Biochemist: The target is 2-C-methyl-D-erythritol 4-phosphate cytidylyltransferase from Actinomycetes: MSGASSGPSPTVRAAGIVLGAGSGTRVGASLNKVFLPLAGRRVLAWSLLAFARVPAIRRLLLVVRDGDQDLADEMIDREVAPAIGSGRRVEVITGGSTRHESELFALRHLAADIAADRVDTVLIHDGARPIIGPSLVHRLLDEVAVTGAVYPGLEDEQICATGEDGHLVVDPAARYVRAQTPQVFSAAPLLRAYEQAFQDGFDTTDTVSCWNAYQPTLSSWIPGDVRNIKITYPDDLVDAERMLRATGFQVQ

The starting nanobody, numbered sequentially, is: EVQLVESGGGLVQPGRSLTLSCAASGSSISTLRMGWYRQAPGKQRELVAAIGVNIIVYADSVKGRFTISRDNAKNSIYLQMNSLRPEDTALYYCARIVSSGGIADYWGQGTQVTVSS

This is the structural model for those sequences.
Amino acid sequence: MSGASSGPSPTVRAAGIVLGAGSGTRVGASLNKVFLPLAGRRVLAWSLLAFARVPAIRRLLLVVRDGDQDLADEMIDREVAPAIGSGRRVEVITGGSTRHESELFALRHLAADIAADRVDTVLIHDGARPIIGPSLVHRLLDEVAVTGAVYPGLEDEQICATGEDGHLVVDPAARYVRAQTPQVFSAAPLLRAYEQAFQDGFDTTDTVSCWNAYQPTLSSWIPGDVRNIKITYPDDLVDAERMLRATGFQVQ
Amino acid sequence: EVQLVESGGGLVQPGRSLTLSCAASGSSISTLRMGWYRQAPGKQRELVAAIGVNIIVYADSVKGRFTISRDNAKNSIYLQMNSLRPEDTALYYCARIVSSGGIADYWGQGTQVTVSS
């Protein structure tokens, strides 16, 4: 009587993809802000370290804009590799001209492993969000096993409807969620969605949008973390450093 | 920013048909998951039909009677409602769907459909 009820659950085989190429086409600054220092490490390094603390994430990918390869290698050697050990490496790839194309390139990098079921799950994370920890990532991995697509969000009351006279009104029946990353997906269906989008000539604005455009099952969401901010303006670095120090540099 | 404006609602007799329209402005909807929801008095808002790029989904209660479609040139979606029943009476909303559980990042104002003899 040892059937399925007594056997071990399948072990998740995830790839964590950190996007560090997003400002290369719109920012005139010589240095991508994700390489700016934050509490003794570059912004991107914090996301890589957070993923490295999650055993299910067996592959670590960093997507950088063209020209940032040497900077990324230096950051990894000095700020990431010492903390994650010699048995793990960060795979660096060059992104595309858009966020969508960078995500497609990362998925194509994994395509053979996805086809062979060596990678069954992918996490897509904005490199500008350094304050994440294993607790949130584990909750996302639990949910994706059920729904196939999940993101963390902050529920908010926002105006989303136009009244009869054209003015915005609050609709109490409407629920609003401001999405964060990591956004987490079953690998093979996500790759199929991106290849279909490529064949159709479409770019989508984020990963969940591409999933929702091509998959019959909608993404789910879970409560995110108010500390999981996106570094957009200089003051955000000050806020992020304060938040990291308050955790003892160990976001749970 | 996307603005959604529904039209085409009205009072009809059982067994008749209506076509609802939702015109979007502000950005293209061609790559978005869009849908029609409805809310009857005293009830929760429920999905009626949704359309992605290569995918169409219907609620069980409307399968075979309702058809959702999209015209990318007009940046619009439509709901053809045939064989209308009194239980189809509701305020019908167009939405850009973000996730399960009725989560959308924009809703229209709604258009009323009333089916009565």

Structural biologist: All structures and binding effects here are computed, not measured.

Biochemist: The binder's Ser30 grazes target Phe202, while its Ser99 packs against and hydrogen-bonds to target Tyr151. Does S30M with S99L strengthen its hold?

Structural biologist: No, predicted binding gets weaker, and the mutant has no reliable placement. Leucine lacks serine's hydroxyl, which may matter beside Tyr151, though either mutation could be responsible.

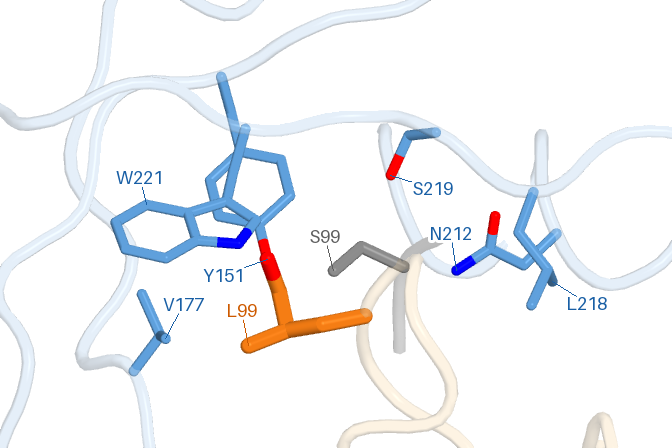
S99L near target Tyr151 and Trp221, with the old side chain gray, the new one orange and target residues blue. In every panel, a dashed line is a polar contact in that particular model; only those that persist from model to model count as bonds in the text.

Biochemist: Binder Arg33 hydrogen-bonds to the target backbone at Asn212, Gln215 and Pro216. How would you classify the effect of R33F plus S99T, at the Tyr151 contact?

Structural biologist: Predicted binding is decreased, and the new contacts are uncertain. Threonine keeps a hydroxyl, but phenylalanine cannot replace arginine's hydrogen bonds, a plausible cost.

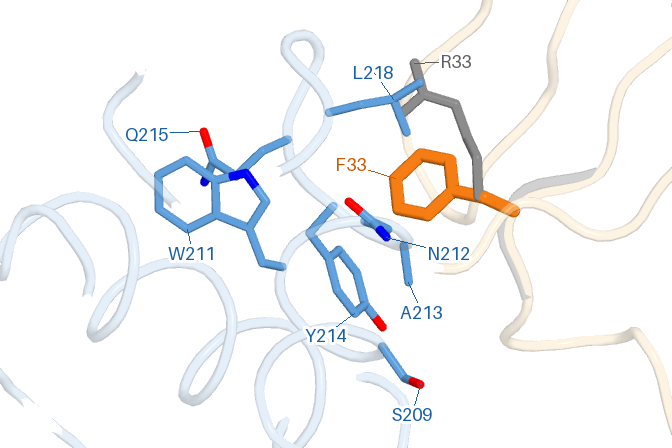
R33F overlaid on the earlier pose, near target Asn212, Gln215 and Leu218.

Biochemist: Binder Ser100 bonds backbone to backbone with target Ser219. Does S100I, with R33Q at that hydrogen-bonding arginine, make a better binder?

Structural biologist: No, a worse one is predicted, with no convincing fit. Glutamine can donate hydrogen bonds but may be too short, and isoleucine may crowd the backbone pairing.

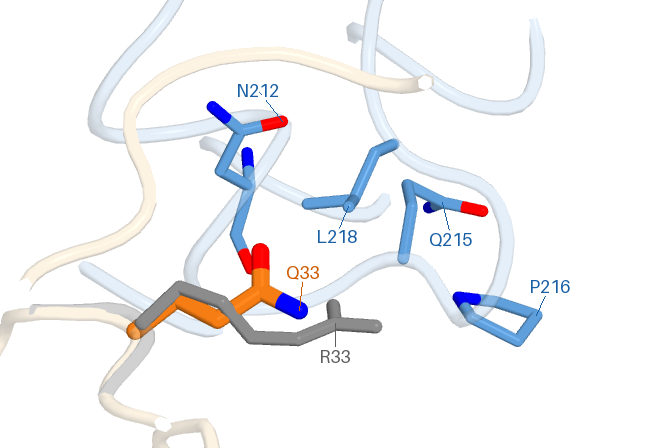
R33Q overlaid on the earlier pose, near target Asn212, Gln215 and Pro216.

Biochemist: Binder Val53 rests against target Phe202 and Tyr214, and binder Ile103 against target Arg175 and Val177. Should we expect improvement from V53L with I103G?

Structural biologist: No, expect a decline. The modelled arrangement is doubtful. Glycine removes a packing side chain, while leucine might disturb position 53's backbone hydrogen bond to target Ala213.

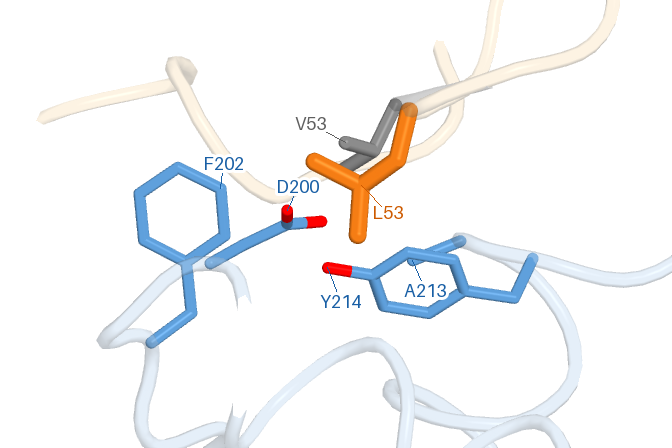
V53L overlaid on the earlier pose, near target Phe202, Ala213 and Tyr214.

Biochemist: Binder Ile55 touches target Pro216. Does I55W, with S100Y at the Ser219 pairing, weaken or strengthen the grip?

Structural biologist: It weakens the predicted grip, and no clear binding mode emerges. Both mutations introduce large rings, possibly more than these sites accommodate.

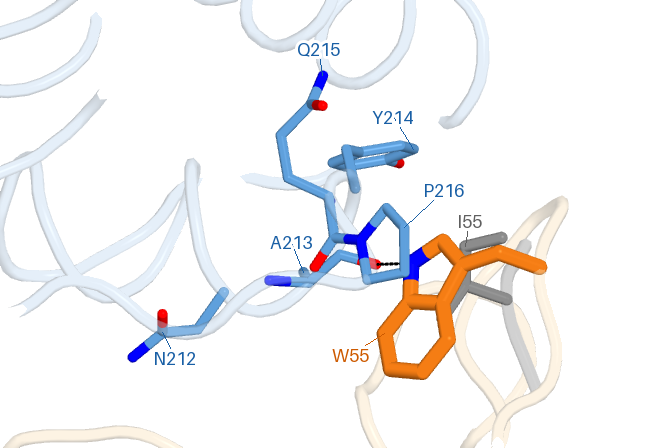
I55W near target Tyr214, Gln215 and Pro216.

Biochemist: The binder's Val98, like its Ser99, contacts target Tyr151, and its backbone bonds to target Asn212 and Ser219. V98L with S99D: keep, cut or indifferent?

Structural biologist: Cut; computed binding worsens. There is no dependable geometry to inspect, but burying aspartate's charge against an aromatic ring could be costly, as could reshaping position 98.

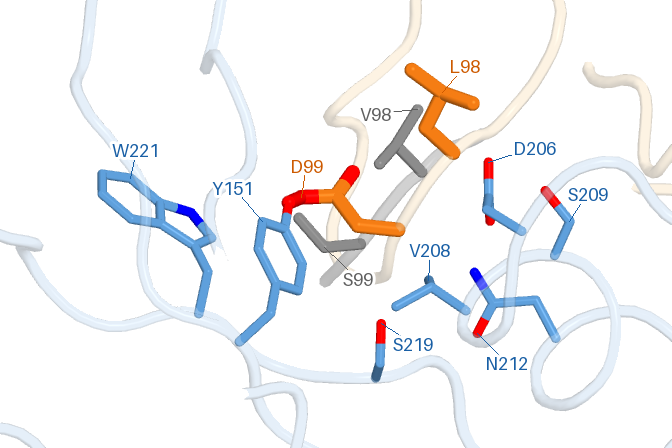
V98L and S99D near target Tyr151, Asn212 and Ser219.

Biochemist: Do I55L and S100L, at the contacts with target Pro216 and Ser219, strengthen the hold?

Structural biologist: No, modelled binding gets weaker, with the binder's position unresolved. I55L preserves size and hydrophobicity, so I suspect bulk at 100, although altered branching at 55 could also matter.

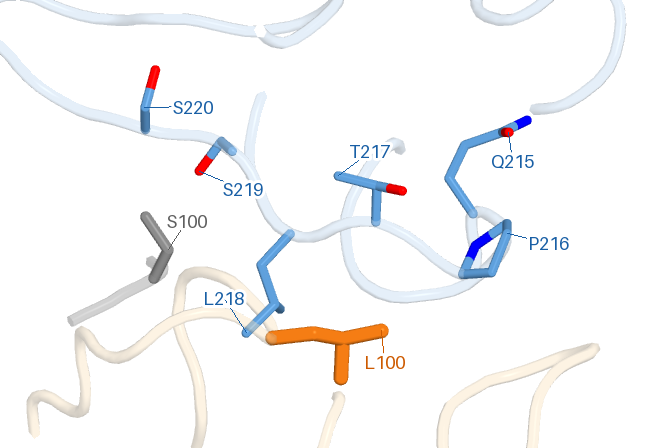
S100L overlaid on the earlier pose, near target Leu218, Ser219 and Ser220.

Biochemist: Binder Arg33 and Ser100 both engage the target's backbone. Is binding increased, decreased or unchanged by R33D with S100Q?

Structural biologist: Decreased in the prediction, which offers no trustworthy contacts. Aspartate is short and negative, probably a poor partner for backbone carbonyls, though glutamine may share the blame.

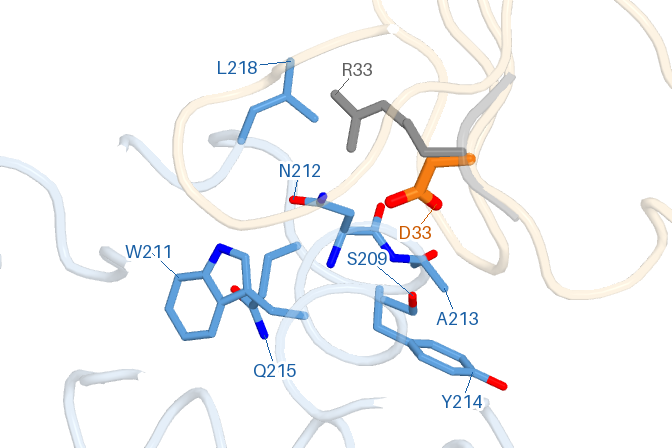
R33D overlaid on the earlier pose, near target Asn212, Gln215 and Leu218.

Biochemist: Binder Ala104 only brushes target Arg175 and Tyr176. Does A104Q, with I55T at the Pro216 contact, make a better binder?

Structural biologist: No, it is predicted to be worse and cannot be placed with confidence. Threonine's polarity may suit the proline ring poorly, or glutamine may crowd its neighbours.

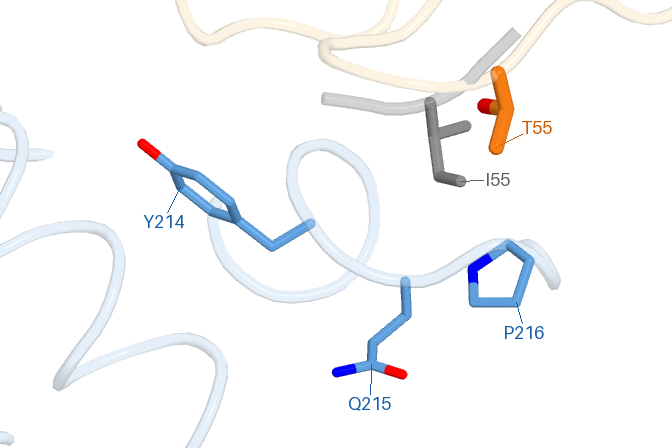
I55T near target Tyr214, Gln215 and Pro216.

Biochemist: Take I55K, where the binder's isoleucine leans on target Pro216, and S100W, where its serine pairs with target Ser219. Should we expect improvement?

Structural biologist: No, expect a decline, and the mutant finds no settled position. Lysine puts a charge beside a nonpolar ring, and tryptophan may be too large to let the backbones meet. The starting design remains the running best.

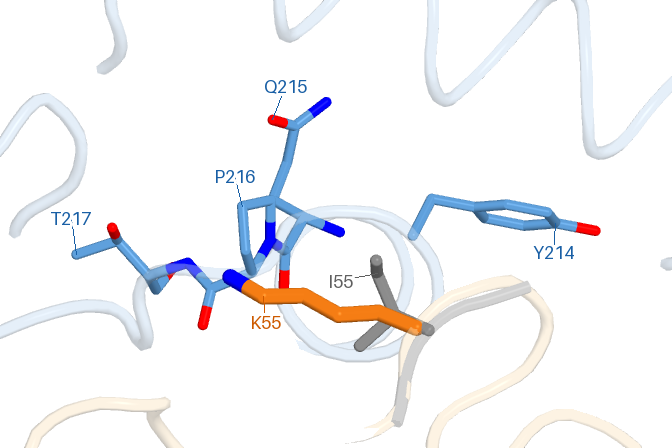
I55K overlaid on the earlier pose, near target Tyr214, Gln215 and Pro216.

Biochemist: Binder Asn54 lies against target Tyr214, and binder Ser30 skims target Phe202. Do S30I and N54R weaken or strengthen the grip?

Structural biologist: They strengthen the predicted grip greatly, and this mutant becomes the running best. Ile30 packs against Phe202. Arg54 keeps the Tyr214 contact and reaches a target helix, touching Gln196, hydrogen-bonding to Gln199 and forming a salt bridge with Asp200. Elsewhere, binder Val57 meets target Pro216, binder Trp107 meets target Tyr176, and binder Ser100 gains a hydrogen bond to target Ser219's backbone. Covering the ring and pairing the charges may both help, but their shares cannot be separated.

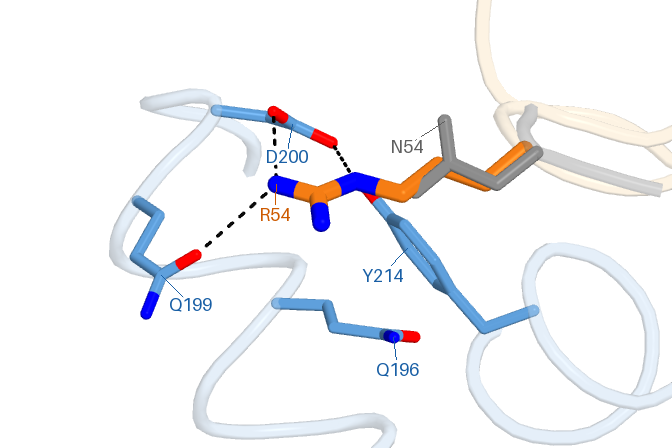
N54R near target Gln196, Gln199, Asp200 and Tyr214.

Biochemist: Binder Ile30 and Val53 now both touch target Phe202, with Val53 also against target Tyr214. Give me a call on I30S with V53L: keep, cut or indifferent?

Structural biologist: Cut; predicted binding worsens sharply, leaving no credible placement. Returning to serine presumably gives up packing on Phe202, and leucine may fit poorly where the shorter valine sits. Either could explain the drop.

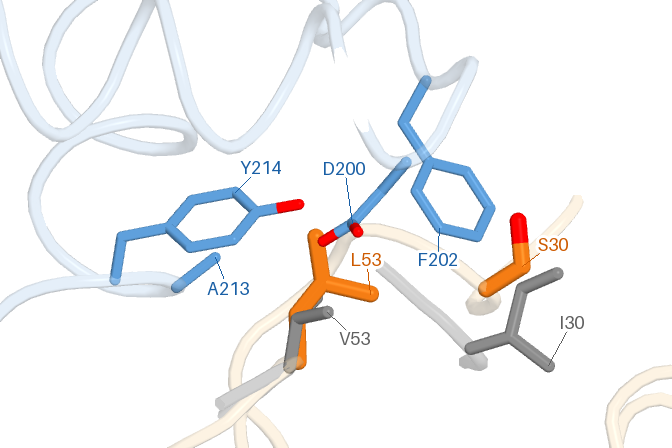
V53L and I30S near target Phe202, Ala213 and Tyr214.

Biochemist: Binder Gly101 hydrogen-bonds through its backbone to target Arg175, and binder Arg33 still holds the target backbone at Asn212, Gln215 and Pro216. Does R33Q with G101A strengthen the hold?

Structural biologist: No, computed binding gets far weaker, and the contacts cannot be read reliably. Glutamine may again lack the reach, while alanine could restrict a loop shape that glycine allows.

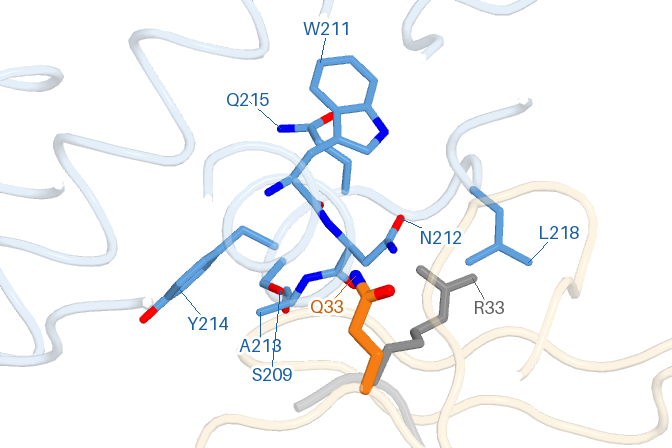
R33Q overlaid on the earlier pose, near target Asn212, Gln215 and Leu218.

Biochemist: Binder Val98 and Ser99 both sit against target Tyr151, with the serine hydrogen-bonding to it and also touching target Ser220. How would you classify V98I with S99D?

Structural biologist: Predicted binding is greatly decreased, with no believable arrangement. Both mutants carrying Asp99 lose ground, which fits an unwelcome charge there, but both also enlarge position 98, so crowding remains possible.

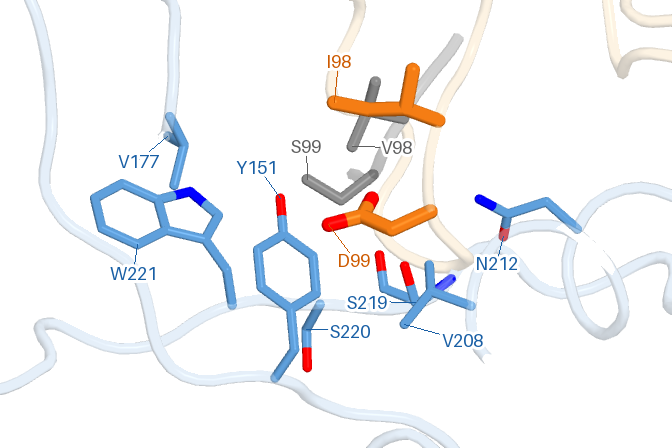
V98I and S99D near target Tyr151, Asn212 and Ser220.

Biochemist: Binder Leu32 has no consistent target contact, while binder Ile55 now lies along target Tyr214, Gln215 and Pro216. Does L32D with I55V make a better binder?

Structural biologist: Yes, it is predicted to, and both mutations carry forward into the running best. Val55 touches the same three residues, Asp32 makes no lasting contact either, and binder Trp107 loses its packing on target Tyr176. The contacts don't explain the gain. Valine may fit more comfortably, or aspartate may influence the shape of CDR1.

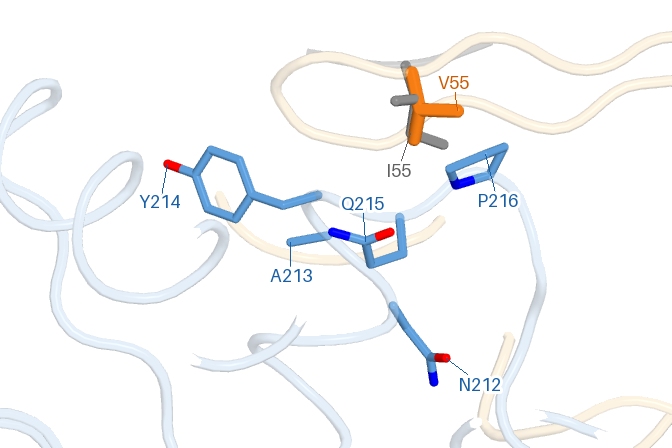
I55V near target Tyr214, Gln215 and Pro216.

Biochemist: Binder Thr31 rests on target Phe202, and binder Tyr106 has no regular partner on the target. If we introduce T31D and Y106N, should we expect improvement?

Structural biologist: No, expect a steep decline, with the binding mode in doubt. Aspartate would place a charge against Phe202's hydrophobic ring, and losing the tyrosine might unsettle CDR3 from within.

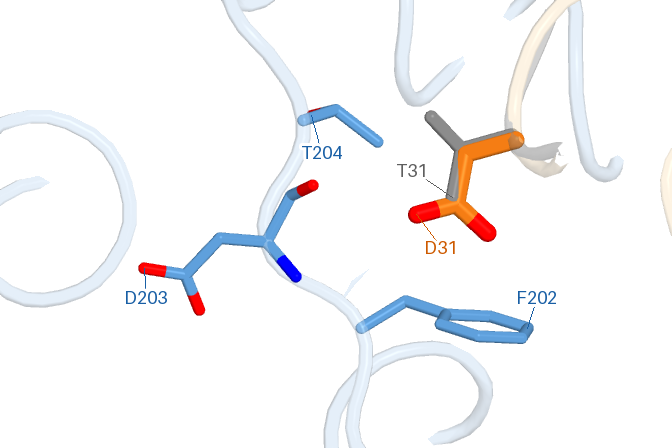
T31D overlaid on the earlier pose, near target Phe202, Asp203 and Thr204.

Biochemist: Which design ranks highest overall?

Structural biologist: The one carrying S30I, L32D, N54R and I55V. It is predicted to bind far better than the start, with moderate confidence in its interface. Its sequence is: EVQLVESGGGLVQPGRSLTLSCAASGSSIITDRMGWYRQAPGKQRELVAAIGVRVIVYADSVKGRFTISRDNAKNSIYLQMNSLRPEDTALYYCARIVSSGGIADYWGQGTQVTVSS

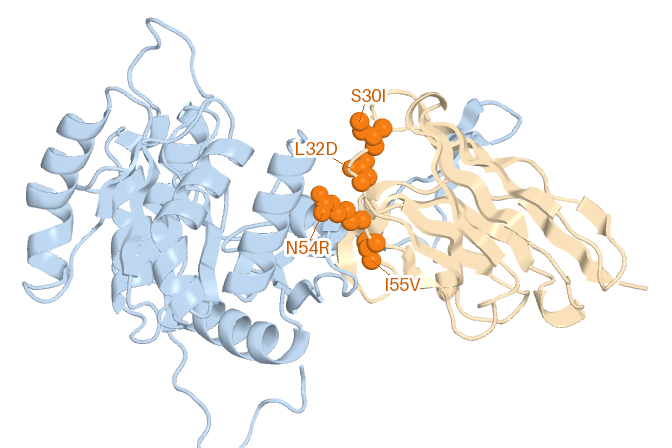
The final complex, with the target pale blue, the binder pale orange and side chains that differ from the start as orange spheres.

Biochemist: What does this target want from a binder?

Structural biologist: The predictions favor compact, branched side chains around target Phe202, supplied by binder Ile30, Thr31 and Val53, with binder Val55 along target Tyr214 to Pro216. They also favor two binder arginines: Arg33 to hydrogen-bond with the target backbone, and Arg54 to reach target Gln199 and Asp200. In CDR3, they favor Val98 and Ser99 against target Tyr151, a small Ser100 pairing with target Ser219, and hydrophobic Ile97 and Ile103 against target Leu218 and Val177 respectively. Binder Arg45 adds a framework salt bridge to target Asp171, though no mutant tests it.

They disfavor mutants that replace binder Arg33 or Ser99, enlarge positions 53, 98 or 100, or put aspartate beside the target's aromatic rings at binder positions 31 or 99. Every mutant changes two residues, so each single-position preference is an inference.